Researcher: How does a helical minibinder hold on to a beta sheet whose exposed hydrophobic side chains are bordered by polar and acidic groups? That is the problem posed by this DUF503 domain-containing protein from Eubacteriales.

The target sequence is: MCTVGFITIHIPYAQSLKEKRRVVKSVIARTIGKFSVSCIEADYCDLWQKAMIGIGYVSSDQGQADKIENRIRAFYEEFGEFEILDMSFEKFTV

The starting binder, our first reference, is: SIRREKEQKVEDWAEDLFKQVAAAVSEERRRSIMEQVLDFMMRLSPIAKSMEPRLKAVIDRVLS

Predicted structure:
Amino acid sequence: MCTVGFITIHIPYAQSLKEKRRVVKSVIARTIGKFSVSCIEADYCDLWQKAMIGIGYVSSDQGQADKIENRIRAFYEEFGEFEILDMSFEKFTV
Amino acid sequence: SIRREKEQKVEDWAEDLFKQVAAAVSEERRRSIMEQVLDFMMRLSPIAKSMEPRLKAVIDRVLS
Repeated sequence: MCTVGFITIHIPYAQSLKEKRRVVKSVIARTIGKFSVSCIEADYCDLWQKAMIGIGYVSSDQGQADKIENRIRAFYEEFGEFEILDMSFEKFTV
Repeated sequence: SIRREKEQKVEDWAEDLFKQVAAAVSEERRRSIMEQVLDFMMRLSPIAKSMEPRLKAVIDRVLS
């Protein structure tokens, strides 16, 4: 099972690209550290208050894929530094 | 440039993910799964869509 997800966030208090980059870098590092998944900033790199986070991982079955996705969703919903605009995950049977 | 750096990071991310797929998927299904993953990436990320030839080349490289 391969899972790919994109999480689009709004960073309402970022007033520079540097401030946005700090928030996004922290989010990516914590995502990788907590879930051991592939993760990068996938779009909106020129916008101060918007980012898209790309996430990818493989798992043994759909049940494990769903558990990891649910943990990721809960983790992102707990951040006080940004708001979630969208979360889109898709699973690919291997 | 910032755009080129992001494109390189997207390409590196795709390569890492496709290598994980190759390790988890039978040889006969690898290309089909990687192409489906790429189609999803391109639907959601305009940067990935603009890189379609480069990302297809990554699939070929991983499968070689």

Modeller: It has to cover the nonpolar surface without leaving buried polar groups unpaired. Every structure and binding effect I describe is a computed prediction, not a measurement.

Researcher: What does V37L do in the binder's second helix?

Modeller: The predicted effect is negative. V37 rests against target F92, and the longer leucine may not fit there. The variant cannot be placed reliably on the target, so that is only an inference.

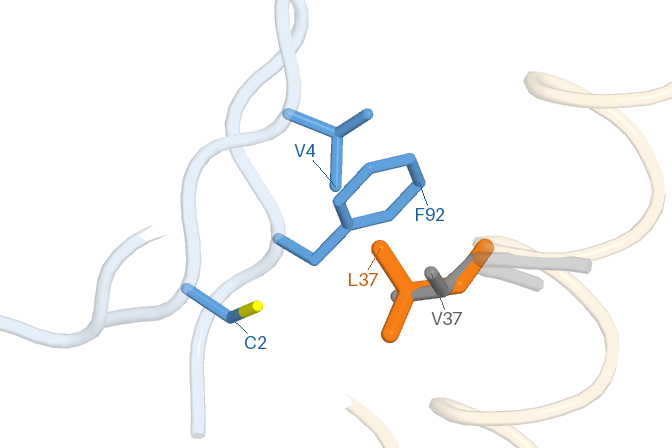
Binder mutation V37L, with the old side chain in gray, the new one in orange, and target C2, V4 and F92 in blue. Here and below, any dashes link polar atoms that lie close in one sampled model; the text counts only contacts that most of the models share.

Researcher: And Q36I with R43F, on the same helix?

Modeller: The pair comes out behind in the prediction. Binder Q36 lies against target F92, and binder R43 forms a salt bridge with target E90, which phenylalanine cannot do. With two mutations and an uncertain structure, neither can be singled out.

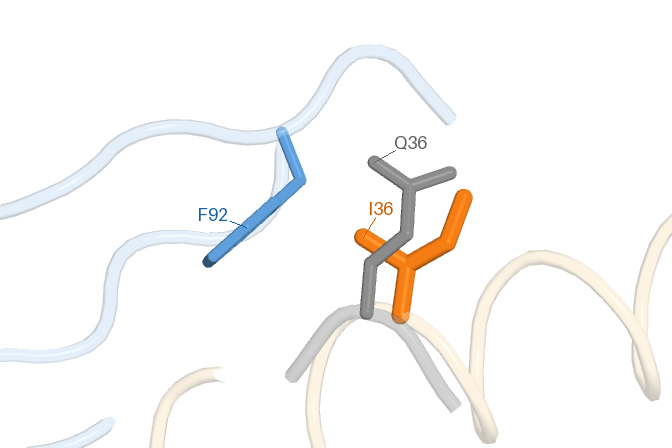
Binder mutation Q36I beside target F92.

Researcher: What about Q36V alone?

Modeller: Predicted affinity is lower, again without a dependable structure. Valine branches at its beta carbon, so it may suit the helix poorly or fall short of target F92.

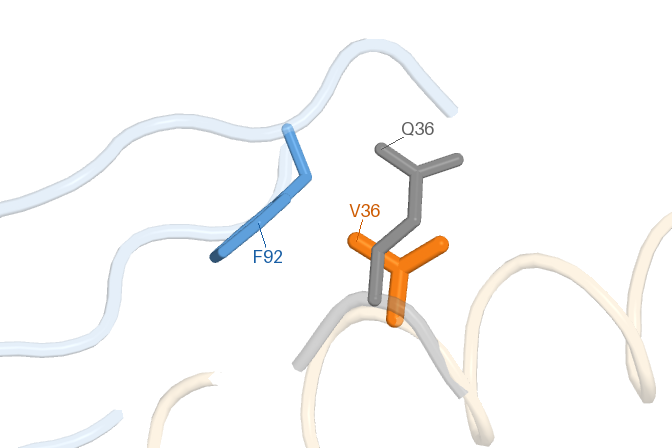
Binder mutation Q36V beside target F92.

Researcher: How does I2V fare, at the start of the first helix?

Modeller: The prediction is about level, so the reference stays. I2 has no consistent partner, and valine only grazes target D46, which suggests little is at stake.

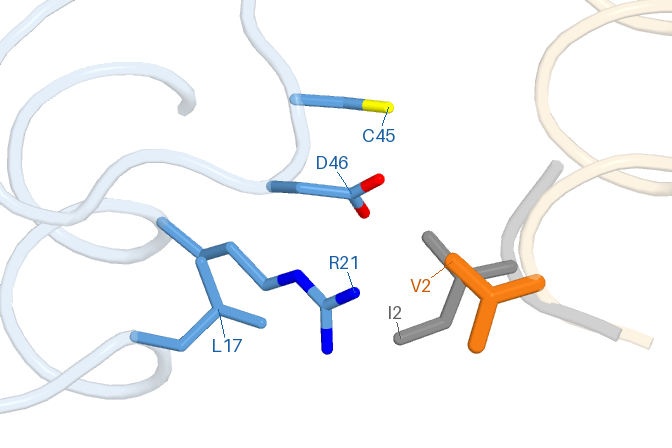
Binder mutation I2V with target L17, R21, C45 and D46.

Researcher: The next step combines L17I in the first helix with F40Q in the second.

Modeller: That is expected to be a weaker binder, and its placement is uncertain. L17 touches target C2 and G56, while F40 spans target V4, F6, E90 and F92. A polar amide probably covers that largely hydrophobic patch poorly, though this step does not separate the mutations.

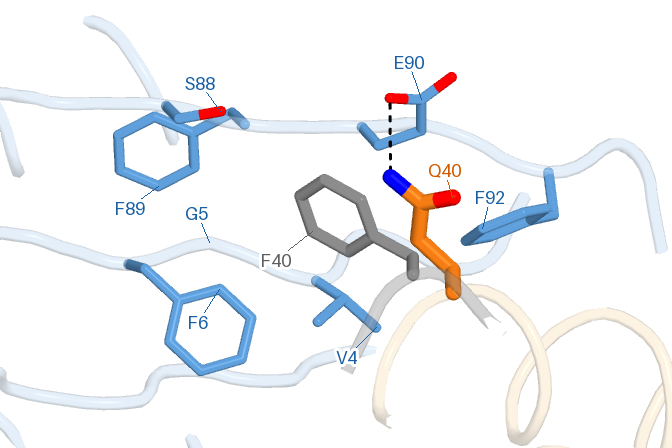
Binder mutation F40Q with target residues including V4, F6, E90 and F92.

Researcher: And F40N by itself?

Modeller: It falls behind in the prediction. No reliable arrangement emerges, but here the loss belongs to position 40. Small, polar asparagine presumably cannot replace a ring lying against target F6 and F92.

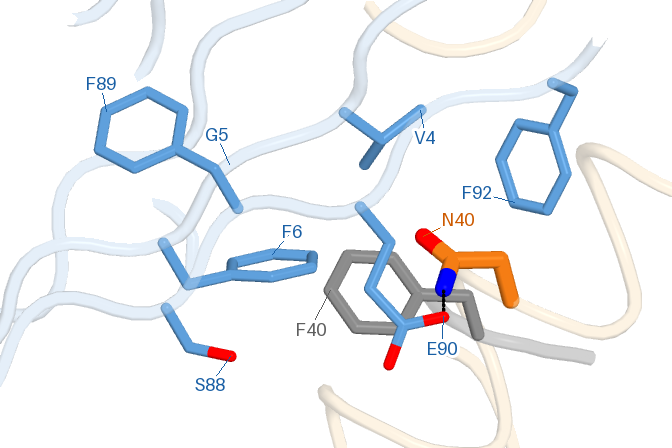
Binder mutation F40N with target residues including V4, F6, E90 and F92.

Researcher: What happens with V21L in the first helix?

Modeller: Predicted affinity is essentially unchanged, and V21 stays. Both side chains reach target C2. Binder Q20 loses its contact with target V58, at no evident net cost.

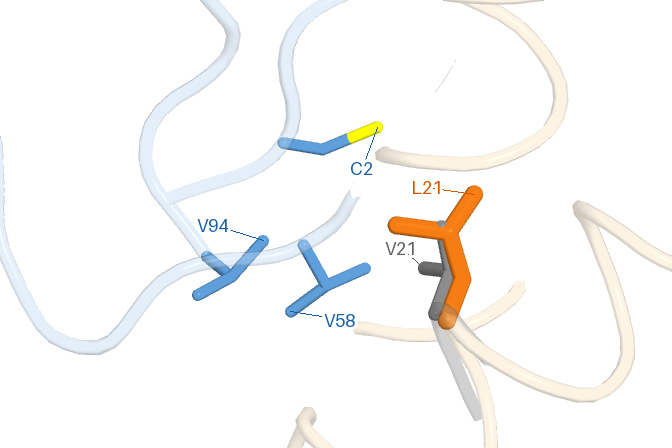
Binder mutation V21L with target C2, V58 and V94.

Researcher: And V25A, in the loop after that helix?

Modeller: The predicted effect is strongly positive, and this becomes the reference. Alanine touches target V94 just as valine does. Elsewhere, binder Q20 replaces W13 as a hydrogen-bond partner of target S38, and binder S45 gains a hydrogen bond to target D43. The smaller side chain may let the binder settle more comfortably on the sheet.

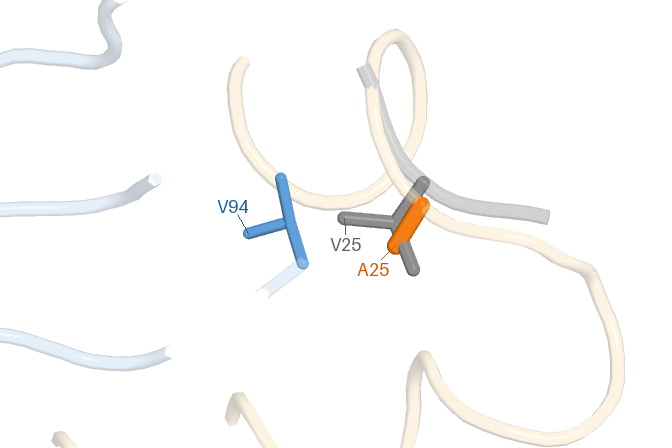
Binder mutation V25A beside target V94.

Researcher: With A25 in place, what do A24M and F40I do together?

Modeller: Predicted affinity is much lower. At the end of the first helix, methionine keeps alanine's contact with target V94 and adds V58. Isoleucine at 40 retains target V4, E90 and F92 but loses F6 and S88. Binder M41 also leaves target F6, binder A25 leaves V94, and the Q20 bond to target S38 reverts to W13. Uncovering F6 is a plausible cause, but A24M may contribute.

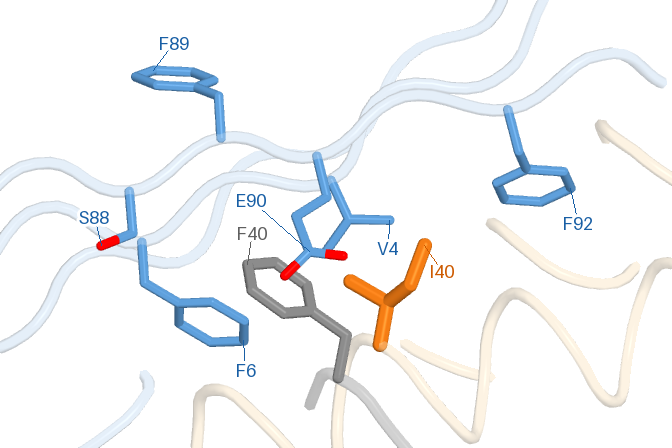
Binder mutation F40I with target residues including V4, F6, S88 and F92.

Researcher: What about Q36R?

Modeller: The predicted effect is neutral, so Q36 stays. Arginine keeps the contact with target F92, while binder K6 gains a salt bridge to target E41 and binder L17 reaches target Y57. Taken with Q36V, this suggests the position suits a long side chain without beta branching.

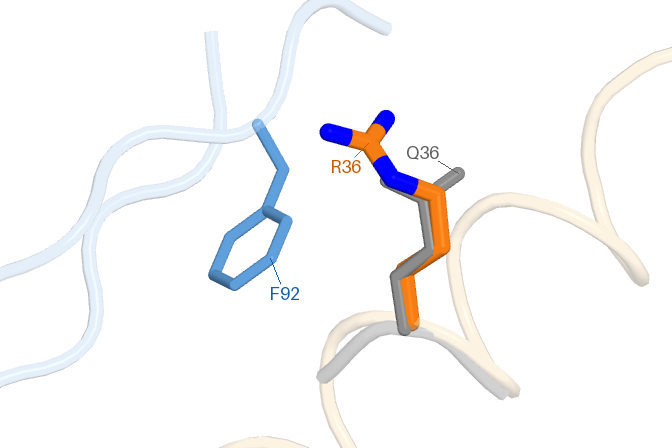
Binder mutation Q36R beside target F92.

Researcher: And I2D with R29F?

Modeller: They come out behind in the prediction. Aspartate turns a glancing contact with target R21 into a salt bridge. In the second helix, however, R29's hydrogen bond to the backbone of target T93 disappears, and phenylalanine finds no lasting partner. That loss may outweigh the new charge pair, though neither mutation is isolated.

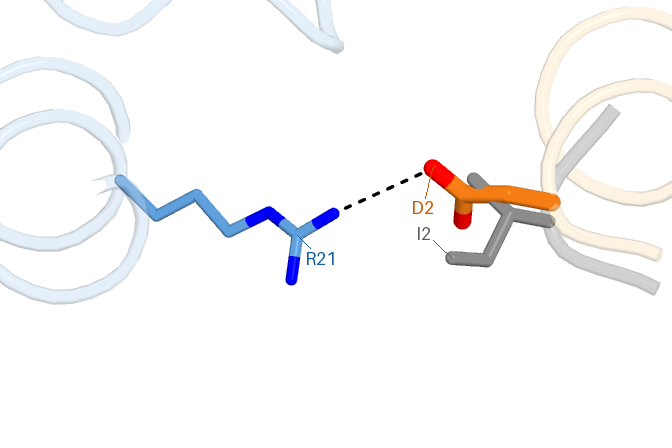
Binder mutation I2D beside target R21.

Researcher: How does V37L behave on the reference carrying A25?

Modeller: It is expected to be a far weaker binder. Leucine meets target V4 instead of F92, and binder L17 loses target C2. Leucine is unfavorable in both backgrounds, perhaps because its extra bulk disturbs the neighboring packing.

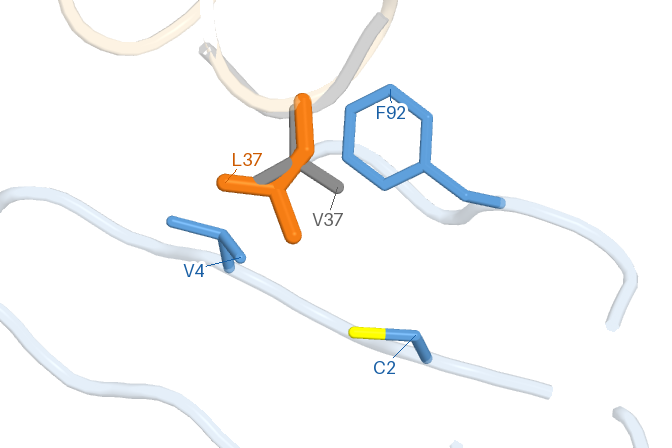
Binder mutation V37L with target C2, V4 and F92.

Researcher: What does W13G do in the first helix?

Modeller: It comes out roughly even in the prediction, and W13 stays. Tryptophan covers target V4, F6, S38, I40, G54 and I55, whereas glycine only brushes S38 and I40. Hydrogen bonds to target S38 and D43 also go, while binder I2, K6 and L17 engage target R21, E41 and Y57, respectively. The contacts do not readily explain why so large a deletion is tolerated.

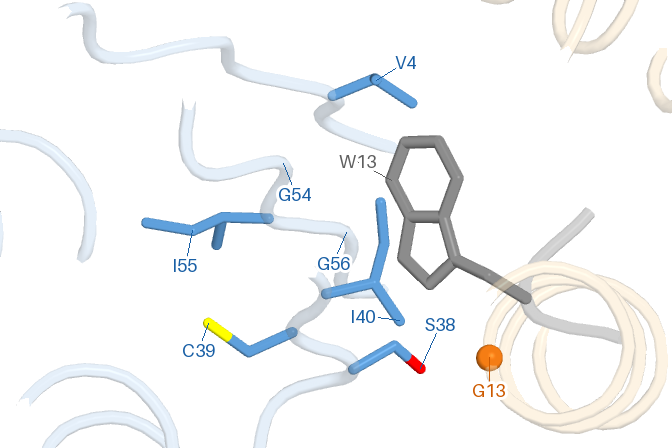
Binder mutation W13G with target residues including V4, S38, I40 and G54.

Researcher: And W13L?

Modeller: The predicted effect is strongly negative. Leucine keeps target S38, I40 and G54 but loses V4, F6 and I55. Binder L17 leaves target C2, Q20 shifts its hydrogen bond from target S38 to the V58 backbone, and S45 loses its bond to target D43. Lost coverage alone cannot be the reason, since glycine loses more. Perhaps leucine fits awkwardly where glycine leaves room to adjust.

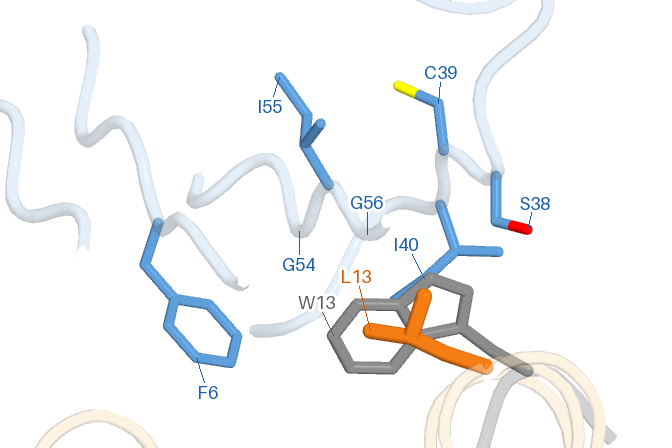
Binder mutation W13L with target residues including F6, S38, I40 and G54.

Researcher: What about P46S, at the start of the third helix?

Modeller: Predicted affinity is much higher, and S46 joins A25 in the reference. Proline only skims target D43, while serine hydrogen-bonds to it through both backbone and side chain. Serine has the backbone NH and hydroxyl that proline lacks, which probably suits this acidic partner. Binder S45 and I47 give up their own bonds to D43, while binder K6, L17 and S45 gain contacts with target E41, Y57 and A42, respectively.

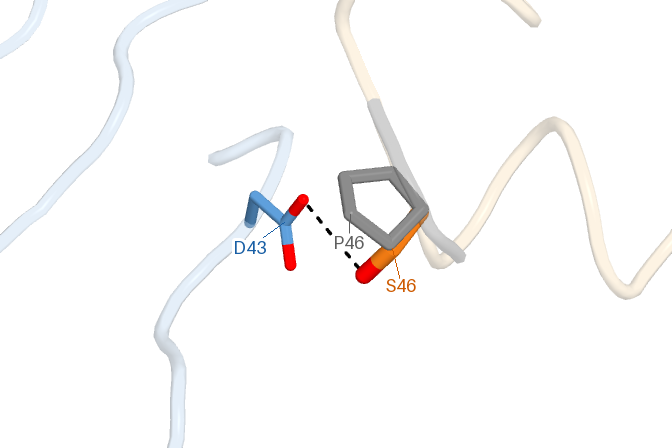
Binder mutation P46S beside target D43.

Researcher: And the binder mutations L17I and I47L together?

Modeller: They come out ahead in the prediction, and both are carried forward. Isoleucine at 17 keeps target G56 but drops C2 and Y57. In the third helix, position 47 trades packing against target D43 for a backbone hydrogen bond to it. Binder Q20 gains a bond to the target V58 backbone, and S45 stops packing against target A42. The new bonds may outweigh the lost packing, but neither mutation can take the credit alone.

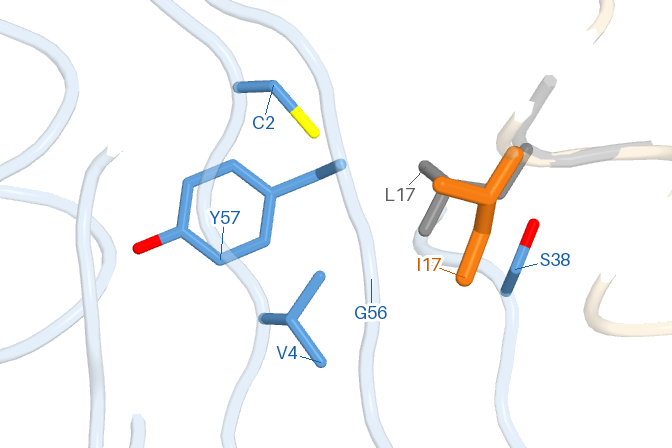
Binder mutation L17I with target C2, V4, S38, G56 and Y57.

Researcher: Which design ranks highest overall?

Modeller: The one carrying L17I, V25A, P46S and I47L. Its predicted affinity is far higher than the starting binder's, and its interface is modelled with confidence.

Its sequence is: SIRREKEQKVEDWAEDIFKQVAAAASEERRRSIMEQVLDFMMRLSSLAKSMEPRLKAVIDRVLS

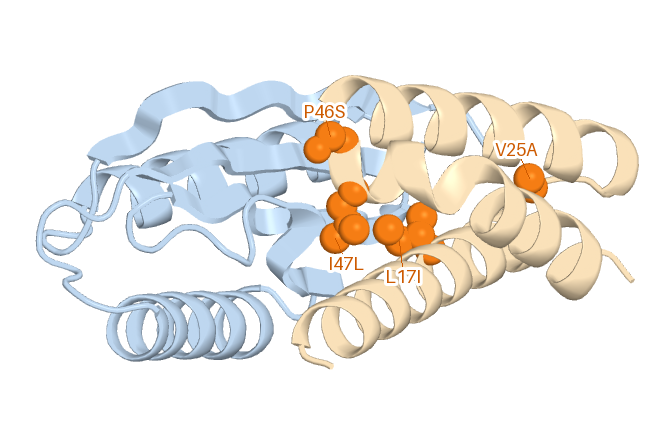
The whole final complex, with the target in pale blue, the binder in pale orange, and side chains that differ from the start as orange spheres.

Researcher: So what does this target want from a binder?

Modeller: The predictions favor a closely fitted hydrophobic center, with aromatic F40 over target V4, F6 and F92, and compact V37 and a long side chain at 36 against F92. Binder W13 covers much of the sheet, although glycine is tolerated there. At the edges, they favor a small residue at 25 beside target V94, and serine at 46 to donate hydrogen bonds to target D43. Isoleucine at 17 and leucine at 47 are supported only as a pair.

They argue against leucine at binder positions 13 or 37, valine at 36, and a small polar residue at 40. They also lean toward keeping binder R29 for the target backbone at T93 and V94, and R43 for target E90, though the evidence for both comes from paired mutations.